Engineer: The target is a head-to-tail stopper protein from Longispora, possibly just one domain of it: MILPHTLTVHYSEASLDPDGNPVRRPGPVGVDVAAFVQPHRTREAGDGPGSDEQLVAYLDGDAAQLDAWSAAVSDGVRFELLGPAQRHGSPDQTVAYWRVILRRAR

The starting nanobody is: QVQLVESGGGLVQPGGRLRLSCAASGFTSGILFVQWYRQSPGTERELVAAILLAEGITDYGDSVKGRFTISRDNAKTTVYLEMNSLKPEDTATYYCSAARGTTRYWGRGTQVTVSS

With each chain numbered sequentially, not by an antibody scheme, what does the site look like?

Analyst: It takes in the target's N-terminal stretch, strand residues including A34, F36, Q38, Y58 and Y97, and loop residues such as D60. The nanobody's L32 and F33 in CDR1 and L52 and I57 in CDR2 supply nonpolar contacts, while E55 and D59 in CDR2 and G101 and R104 in CDR3 make hydrogen bonds. Every structure and every change in binding here is computed, not measured.

Engineer: What does the nanobody mutant S29V+T102G do?

Analyst: Predicted affinity rises, and this becomes the baseline. In CDR1, S29 has no lasting contact, whereas valine rests against target T94. In CDR3, T102 only grazes target V31, D32 and V33, but glycine makes backbone hydrogen bonds to target A34 and D60, taking over the A34 bond from binder G101. Shedding the side chain may let the loop lie closer, though either substitution could be responsible.

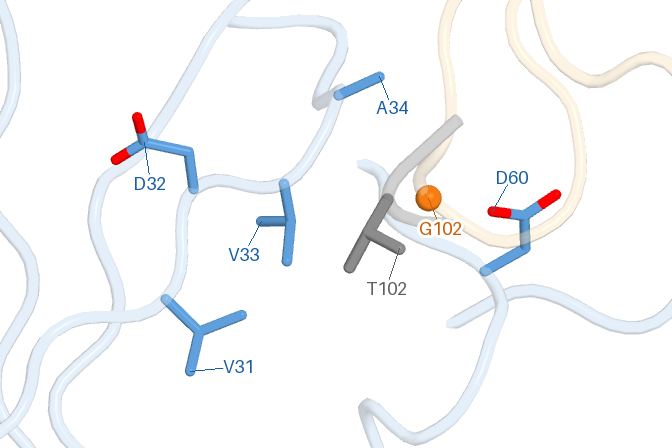
T102G near target V31, D32, V33, A34 and D60, with the old side chain gray, the new one orange and the target's residues blue. Dashes in these pictures mark polar contacts in a single prediction; only those that persist from model to model count as bonds in the text.

Engineer: And G102Y+R104E on that baseline?

Analyst: Predicted affinity falls sharply, with no reliable bound arrangement. The mutant replaces the glycine bonded to target A34 and D60, and reverses the charge of the arginine bonded to target H5 and T6. Disturbing two CDR3 anchors may be too much.

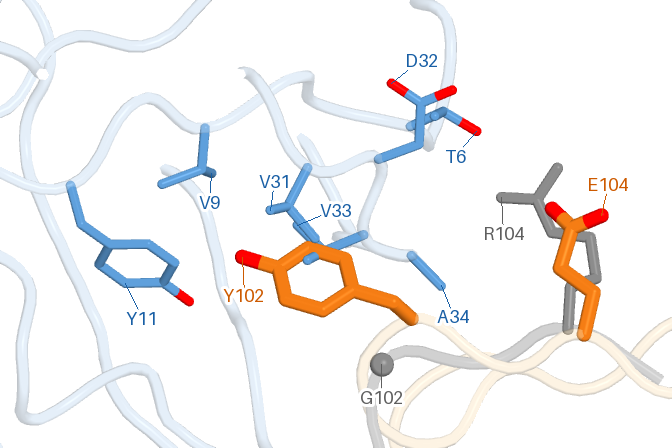
G102Y+R104E laid onto the earlier design's pose, near target T6, Y11, V33 and A34.

Engineer: What about L52M+D59N in CDR2?

Analyst: It lowers predicted affinity. Methionine keeps leucine's contacts with target F36 and Y58. Asparagine, however, trades aspartate's contact with target I2 and hydrogen bond to Q38 for a bond to the target's V37 backbone. Binder L32, Q35 and L47 also lose contacts, which new ones elsewhere apparently fail to offset.

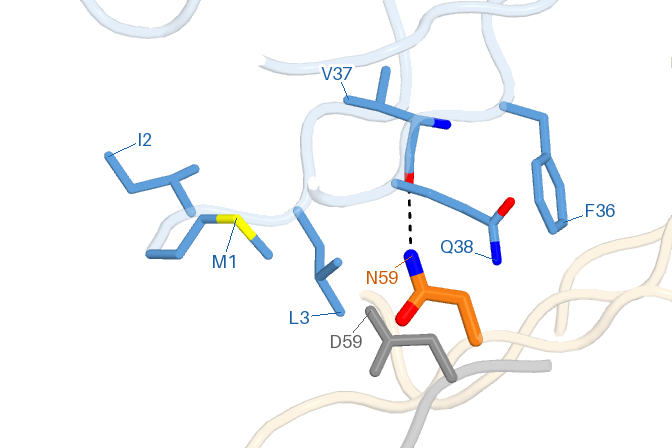
D59N with target I2, F36, V37 and Q38.

Engineer: How does F33L+G101S fare?

Analyst: The fall in predicted affinity is large, and no trustworthy pose emerges. In the baseline, the F33 ring spans target H5, A34, A35 and F36, a surface that the smaller leucine may cover poorly. Serine could also disturb the backbone through which G101 bonds to target D60.

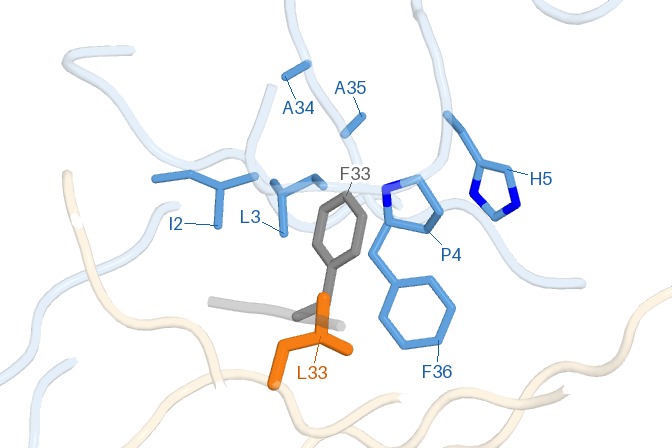
F33L with target H5, A34, A35 and F36.

Engineer: What happens with Q35Y+T103R?

Analyst: Predicted affinity falls. Tyrosine in CDR1 meets target H5 just as glutamine does, and arginine in CDR3 finds no steady partner where threonine brushes target A34. Some nonpolar contacts appear elsewhere, but binder L32 leaves target L59 and binder G102 loses its backbone bond to target A34, which may matter more.

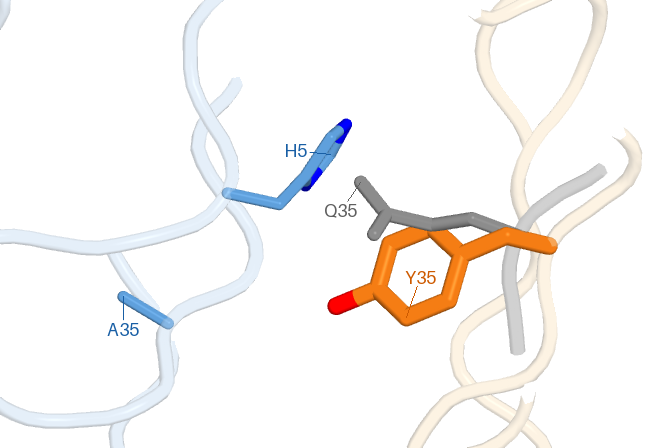
Q35Y beside target H5 and A35.

Engineer: And E55D+T103V+R104F?

Analyst: Here predicted affinity rises, so all three go into the baseline. The shorter D55 keeps the hydrogen bond to target Y97 but loses the packing, and V103 grazes target A34 as threonine does. F104 gives up arginine's bonds to target H5 and T6 to lie against A34, while binder D59 gains a bond to target H5 and binder A50 reaches target F36. Covering a small nonpolar residue with a ring is plausibly helpful, but its share is not isolated.

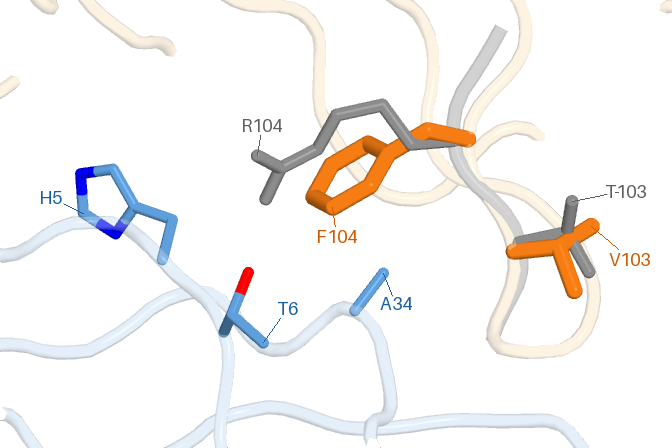
R104F and T103V with target H5, T6 and A34.

Engineer: What does G101N+V103A+F104N do to CDR3?

Analyst: Predicted affinity drops steeply, and the nanobody cannot be placed with confidence. A small polar asparagine replaces the ring covering target A34, alanine trims a marginal contact there, and the glycine bonded to target D60 gains a side chain. Losing nonpolar cover is one possible cause.

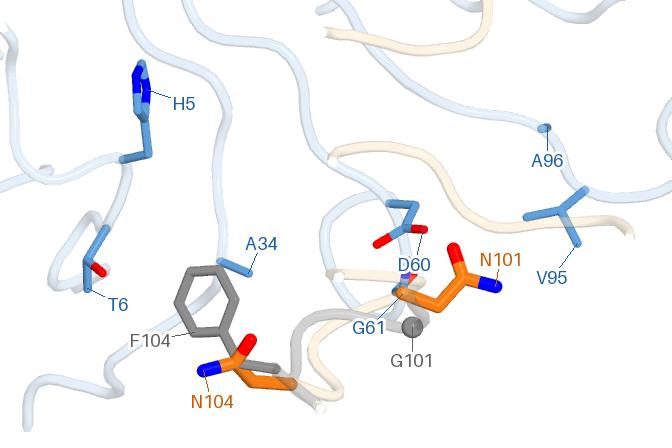
F104N and G101N laid onto the earlier design's pose, near target T6, A34, D60 and G61.

Engineer: How about L32E+G102Y+F104Y?

Analyst: That brings a large fall in predicted affinity, again without a dependable pose. L32 normally nestles among target L59, D60 and Y97, so glutamate would put a negative charge beside an aspartate. The tyrosines also alter both main CDR3 contacts with target A34, so repulsion is only one candidate.

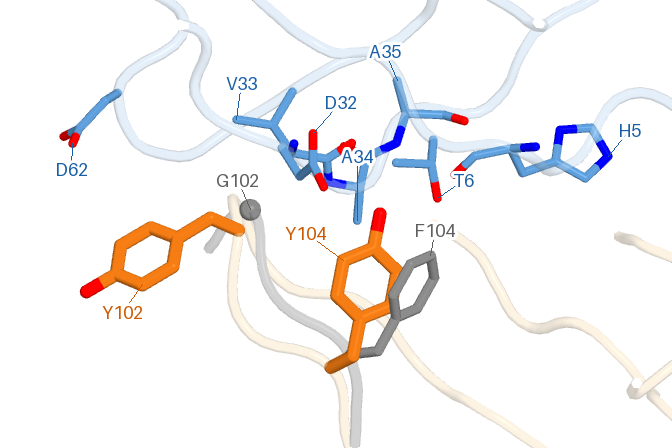
G102Y and F104Y laid onto the earlier design's pose, near target T6, V33, A34 and D62.

Engineer: What comes of D59Q+F104V?

Analyst: A fall in predicted affinity. Glutamine lies against target F36 and Q38 and bonds to the V37 backbone, abandoning aspartate's contacts with target I2 and H5. Valine scarcely reaches target A34, which phenylalanine covers. Both amides tried at binder position 59 turn toward target V37, suggesting that the carboxylate helps hold the target's N-terminal stretch.

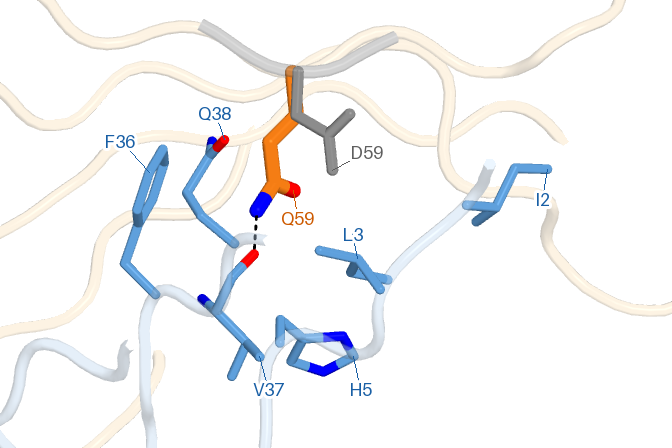
D59Q with target I2, H5, F36, V37 and Q38.

Engineer: And L53I+D55L in CDR2?

Analyst: Predicted affinity rises, making this the baseline. Position 53 has no steady target contact with either residue. At 55, leucine exchanges aspartate's hydrogen bond to target Y97 for packing against both Y58 and Y97. Tyrosine rings offer broad nonpolar faces, so this is the likelier source of the gain, though an indirect effect of I53 is possible. Binder F104 also reaches target T6, while binder A50 leaves target F36.

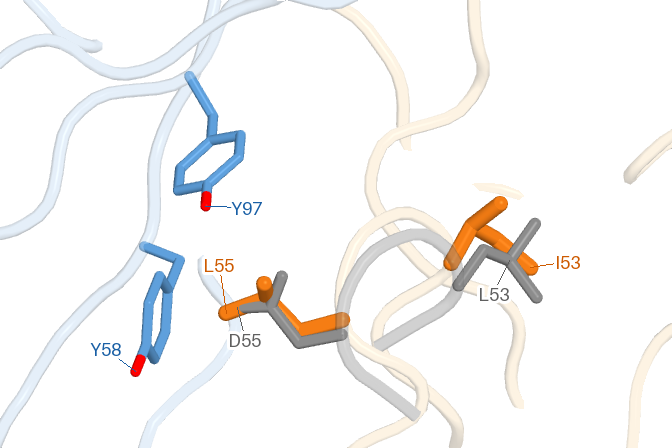
D55L and L53I with target Y58 and Y97.

Engineer: What about L32F+G102Y?

Analyst: Predicted affinity falls. Phenylalanine keeps leucine's partners and adds target A34, A35 and Y58. Y102 touches target V31, V33 and A63 and bonds to Y11 and the A64 backbone, so tyrosine can fit here. But the backbone bond to target A34 goes, and binder F33, I57 and D59 lose contact with target F36, Q38 and H5 respectively. The added bulk seems to come at the expense of the existing fit.

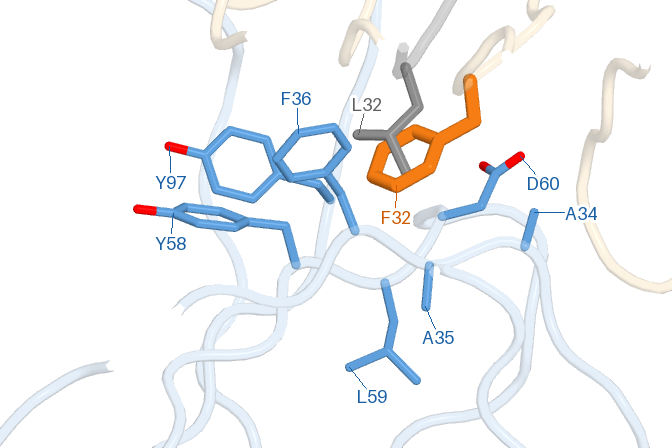
L32F among target A34, A35, Y58, L59, D60 and Y97.

Engineer: How does Q35M+D59Y+G101R do?

Analyst: It cuts predicted affinity sharply. Methionine sits more fully against target H5 than glutamine does, but Y59 loses aspartate's hydrogen bond to H5 and its contact with target I2. R101 keeps the backbone bond to target D60 without forming a salt bridge, and binder G102 loses its bond to target A34. A new salt bridge from binder K76 to target D92 evidently does not compensate.

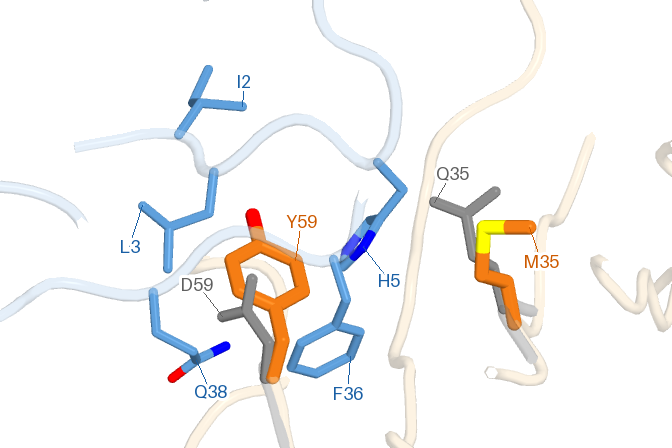
D59Y and Q35M with target I2, H5, F36 and Q38.

Engineer: And L55Y+F104L?

Analyst: Predicted affinity goes down. Y55 touches and hydrogen bonds to target Y97 and reaches P91, but gives up leucine's contact with target Y58. L104 stays against target A34 but loses T6. Each baseline residue bridges two target side chains, and these replacements may fit those spaces less well.

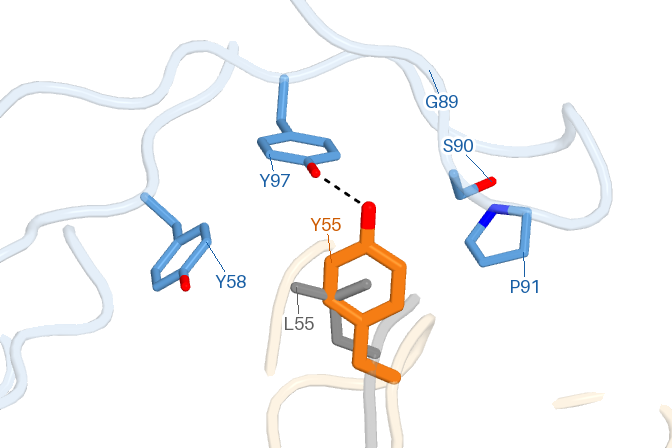
L55Y with target Y58, S90, P91 and Y97.

Engineer: What does I51A+A54K+I57T do to CDR2?

Analyst: Predicted affinity falls a long way. A51 remains marginal at target F36, and T57 keeps isoleucine's contacts with target F36 and Q38. K54 leaves alanine's spot against target Y97 to touch V95 and form a salt bridge with D92. The pose shifts, separating binder F33 from target H5 and binder D59 from target I2, and breaking binder G102's bond to target A34. That displacement probably outweighs the new charge pair.

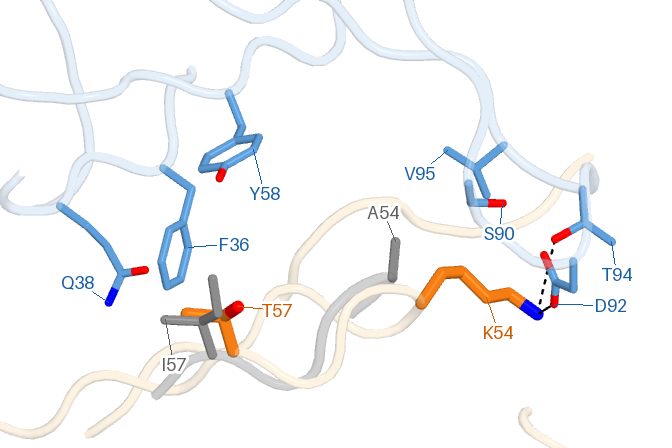
A54K and I57T with target F36, Q38, Y58, D92 and V95.

Engineer: What about L52A+I57L?

Analyst: The mutant's predicted affinity falls. Alanine keeps target F36 but no longer reaches Y58, which L57 picks up alongside target F36 and Q38. Framework contacts with target L3 and P4 appear, yet binder L32, D59 and F104 lose target Y97, I2 and T6 respectively. Shrinking position 52 may let the nanobody settle less favorably.

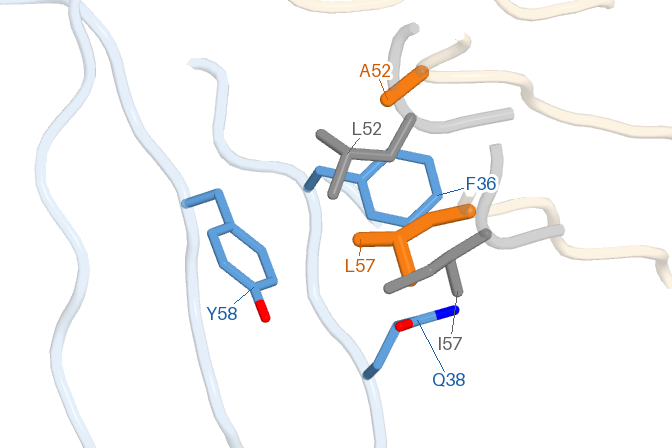
I57L and L52A with target F36, Q38 and Y58.

Engineer: And G30T+G101Y+V103I?

Analyst: Predicted affinity is lower. In CDR1, T30 still bonds to the target's T94 backbone and adds contact with V95. Y101 keeps the backbone bond to target D60, and I103 only skims target A34, like valine. Binder F104 loses target T6, but the contacts otherwise explain little.

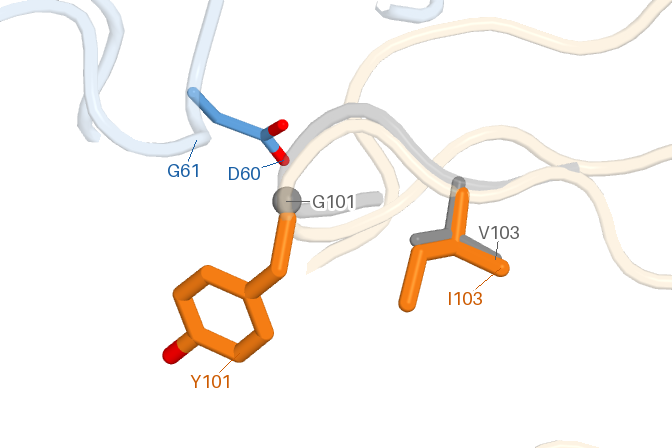
G101Y and V103I with target D60 and G61.

Engineer: How does L52W+G101M fare?

Analyst: Predicted affinity plunges, leaving no credible pose. Tryptophan may be too large for leucine's place against target F36 and Y58. Methionine replaces the glycine bonded to target D60; arginine and tyrosine there both keep that bond, so bulk at 101 alone is a less convincing explanation.

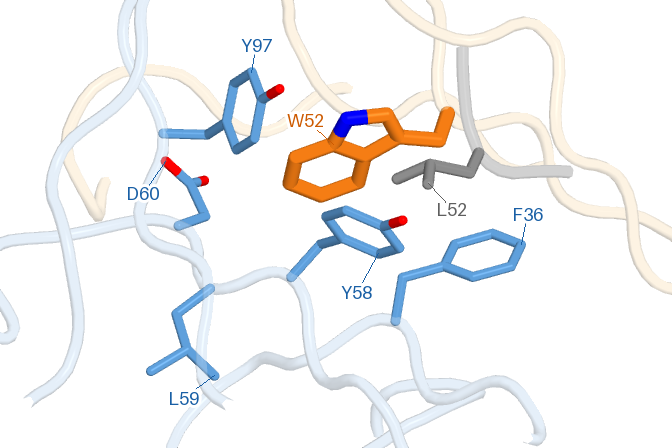
L52W with target F36, Y58, L59, D60 and Y97.

Engineer: What happens with F33L+Q35I+R100L?

Analyst: There is a steep fall in predicted affinity. L33 holds target H5 and F36 but loses A34 and A35. I35 gains fuller contact with target H5, and position 100 in CDR3 stays marginal at target D60. Binder L32 and D59 each lose a contact, and binder G102 loses its bond to target A34. Both mutants containing F33L fare badly, suggesting that the ring helps seat its neighbors.

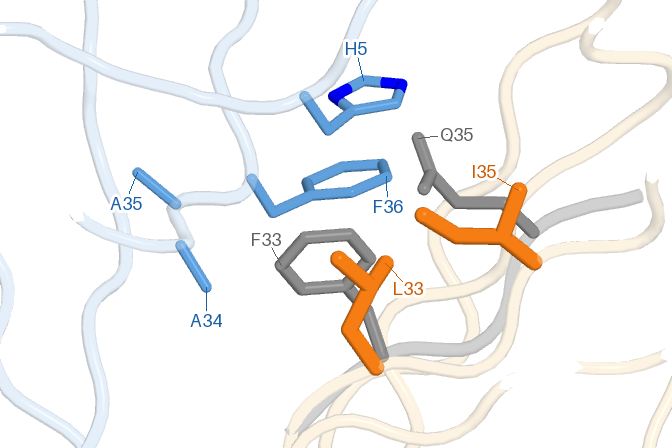
F33L and Q35I with target H5, A34, A35 and F36.

Engineer: And F33N+L52P+D59E?

Analyst: Predicted affinity falls heavily, and no convincing complex forms. Asparagine removes the ring spanning target H5 and A34 to F36, proline may distort CDR2 beside target F36 and Y58, and glutamate lengthens the acid bonded to target H5. Their effects cannot be separated.

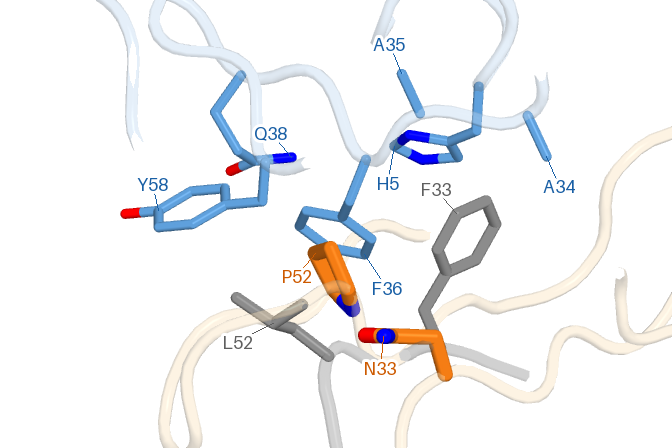
F33N and L52P laid onto the earlier design's pose, near target H5, A34, F36 and Y58.

Engineer: Which design is best overall?

Analyst: The one carrying S29V+L53I+E55L+T102G+T103V+R104F, with a confidently modelled interface and predicted affinity far above the start: QVQLVESGGGLVQPGGRLRLSCAASGFTVGILFVQWYRQSPGTERELVAAILIALGITDYGDSVKGRFTISRDNAKTTVYLEMNSLKPEDTATYYCSAARGGVFYWGRGTQVTVSS

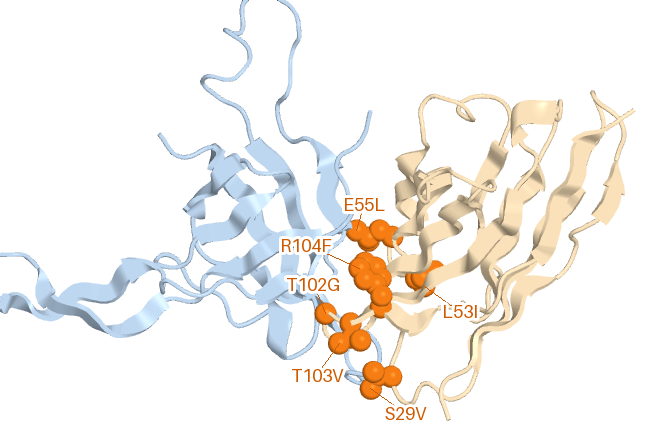
The whole final complex, with the target pale blue, the binder pale orange and the side chains that differ from the start as orange spheres.

Engineer: So what does this target want from a binder?

Analyst: The predictions favor well-fitted nonpolar side chains over the target's strands. That means an aromatic ring at binder 33 across target H5 and A34 to F36, and another at 104 over target T6 and A34. It also means aliphatic residues: binder L32 against target L59, D60 and Y97, binder L52 and I57 around target F36, and binder A54 and L55 by target Y97, with L55 also reaching Y58.

The favored polar contacts are binder D59 to target H5, and backbone bonds from binder G30, G101 and G102 to target T94, D60 and A34 respectively. Since substitutions always come in groups, these preferences are inferences. The predictions argue against shrinking either ring, adding charge at binder 32 or 54, replacing those glycines or D59, changing the size of L52 much, and gaining peripheral contacts at the cost of the central packing and the backbone bond to target A34.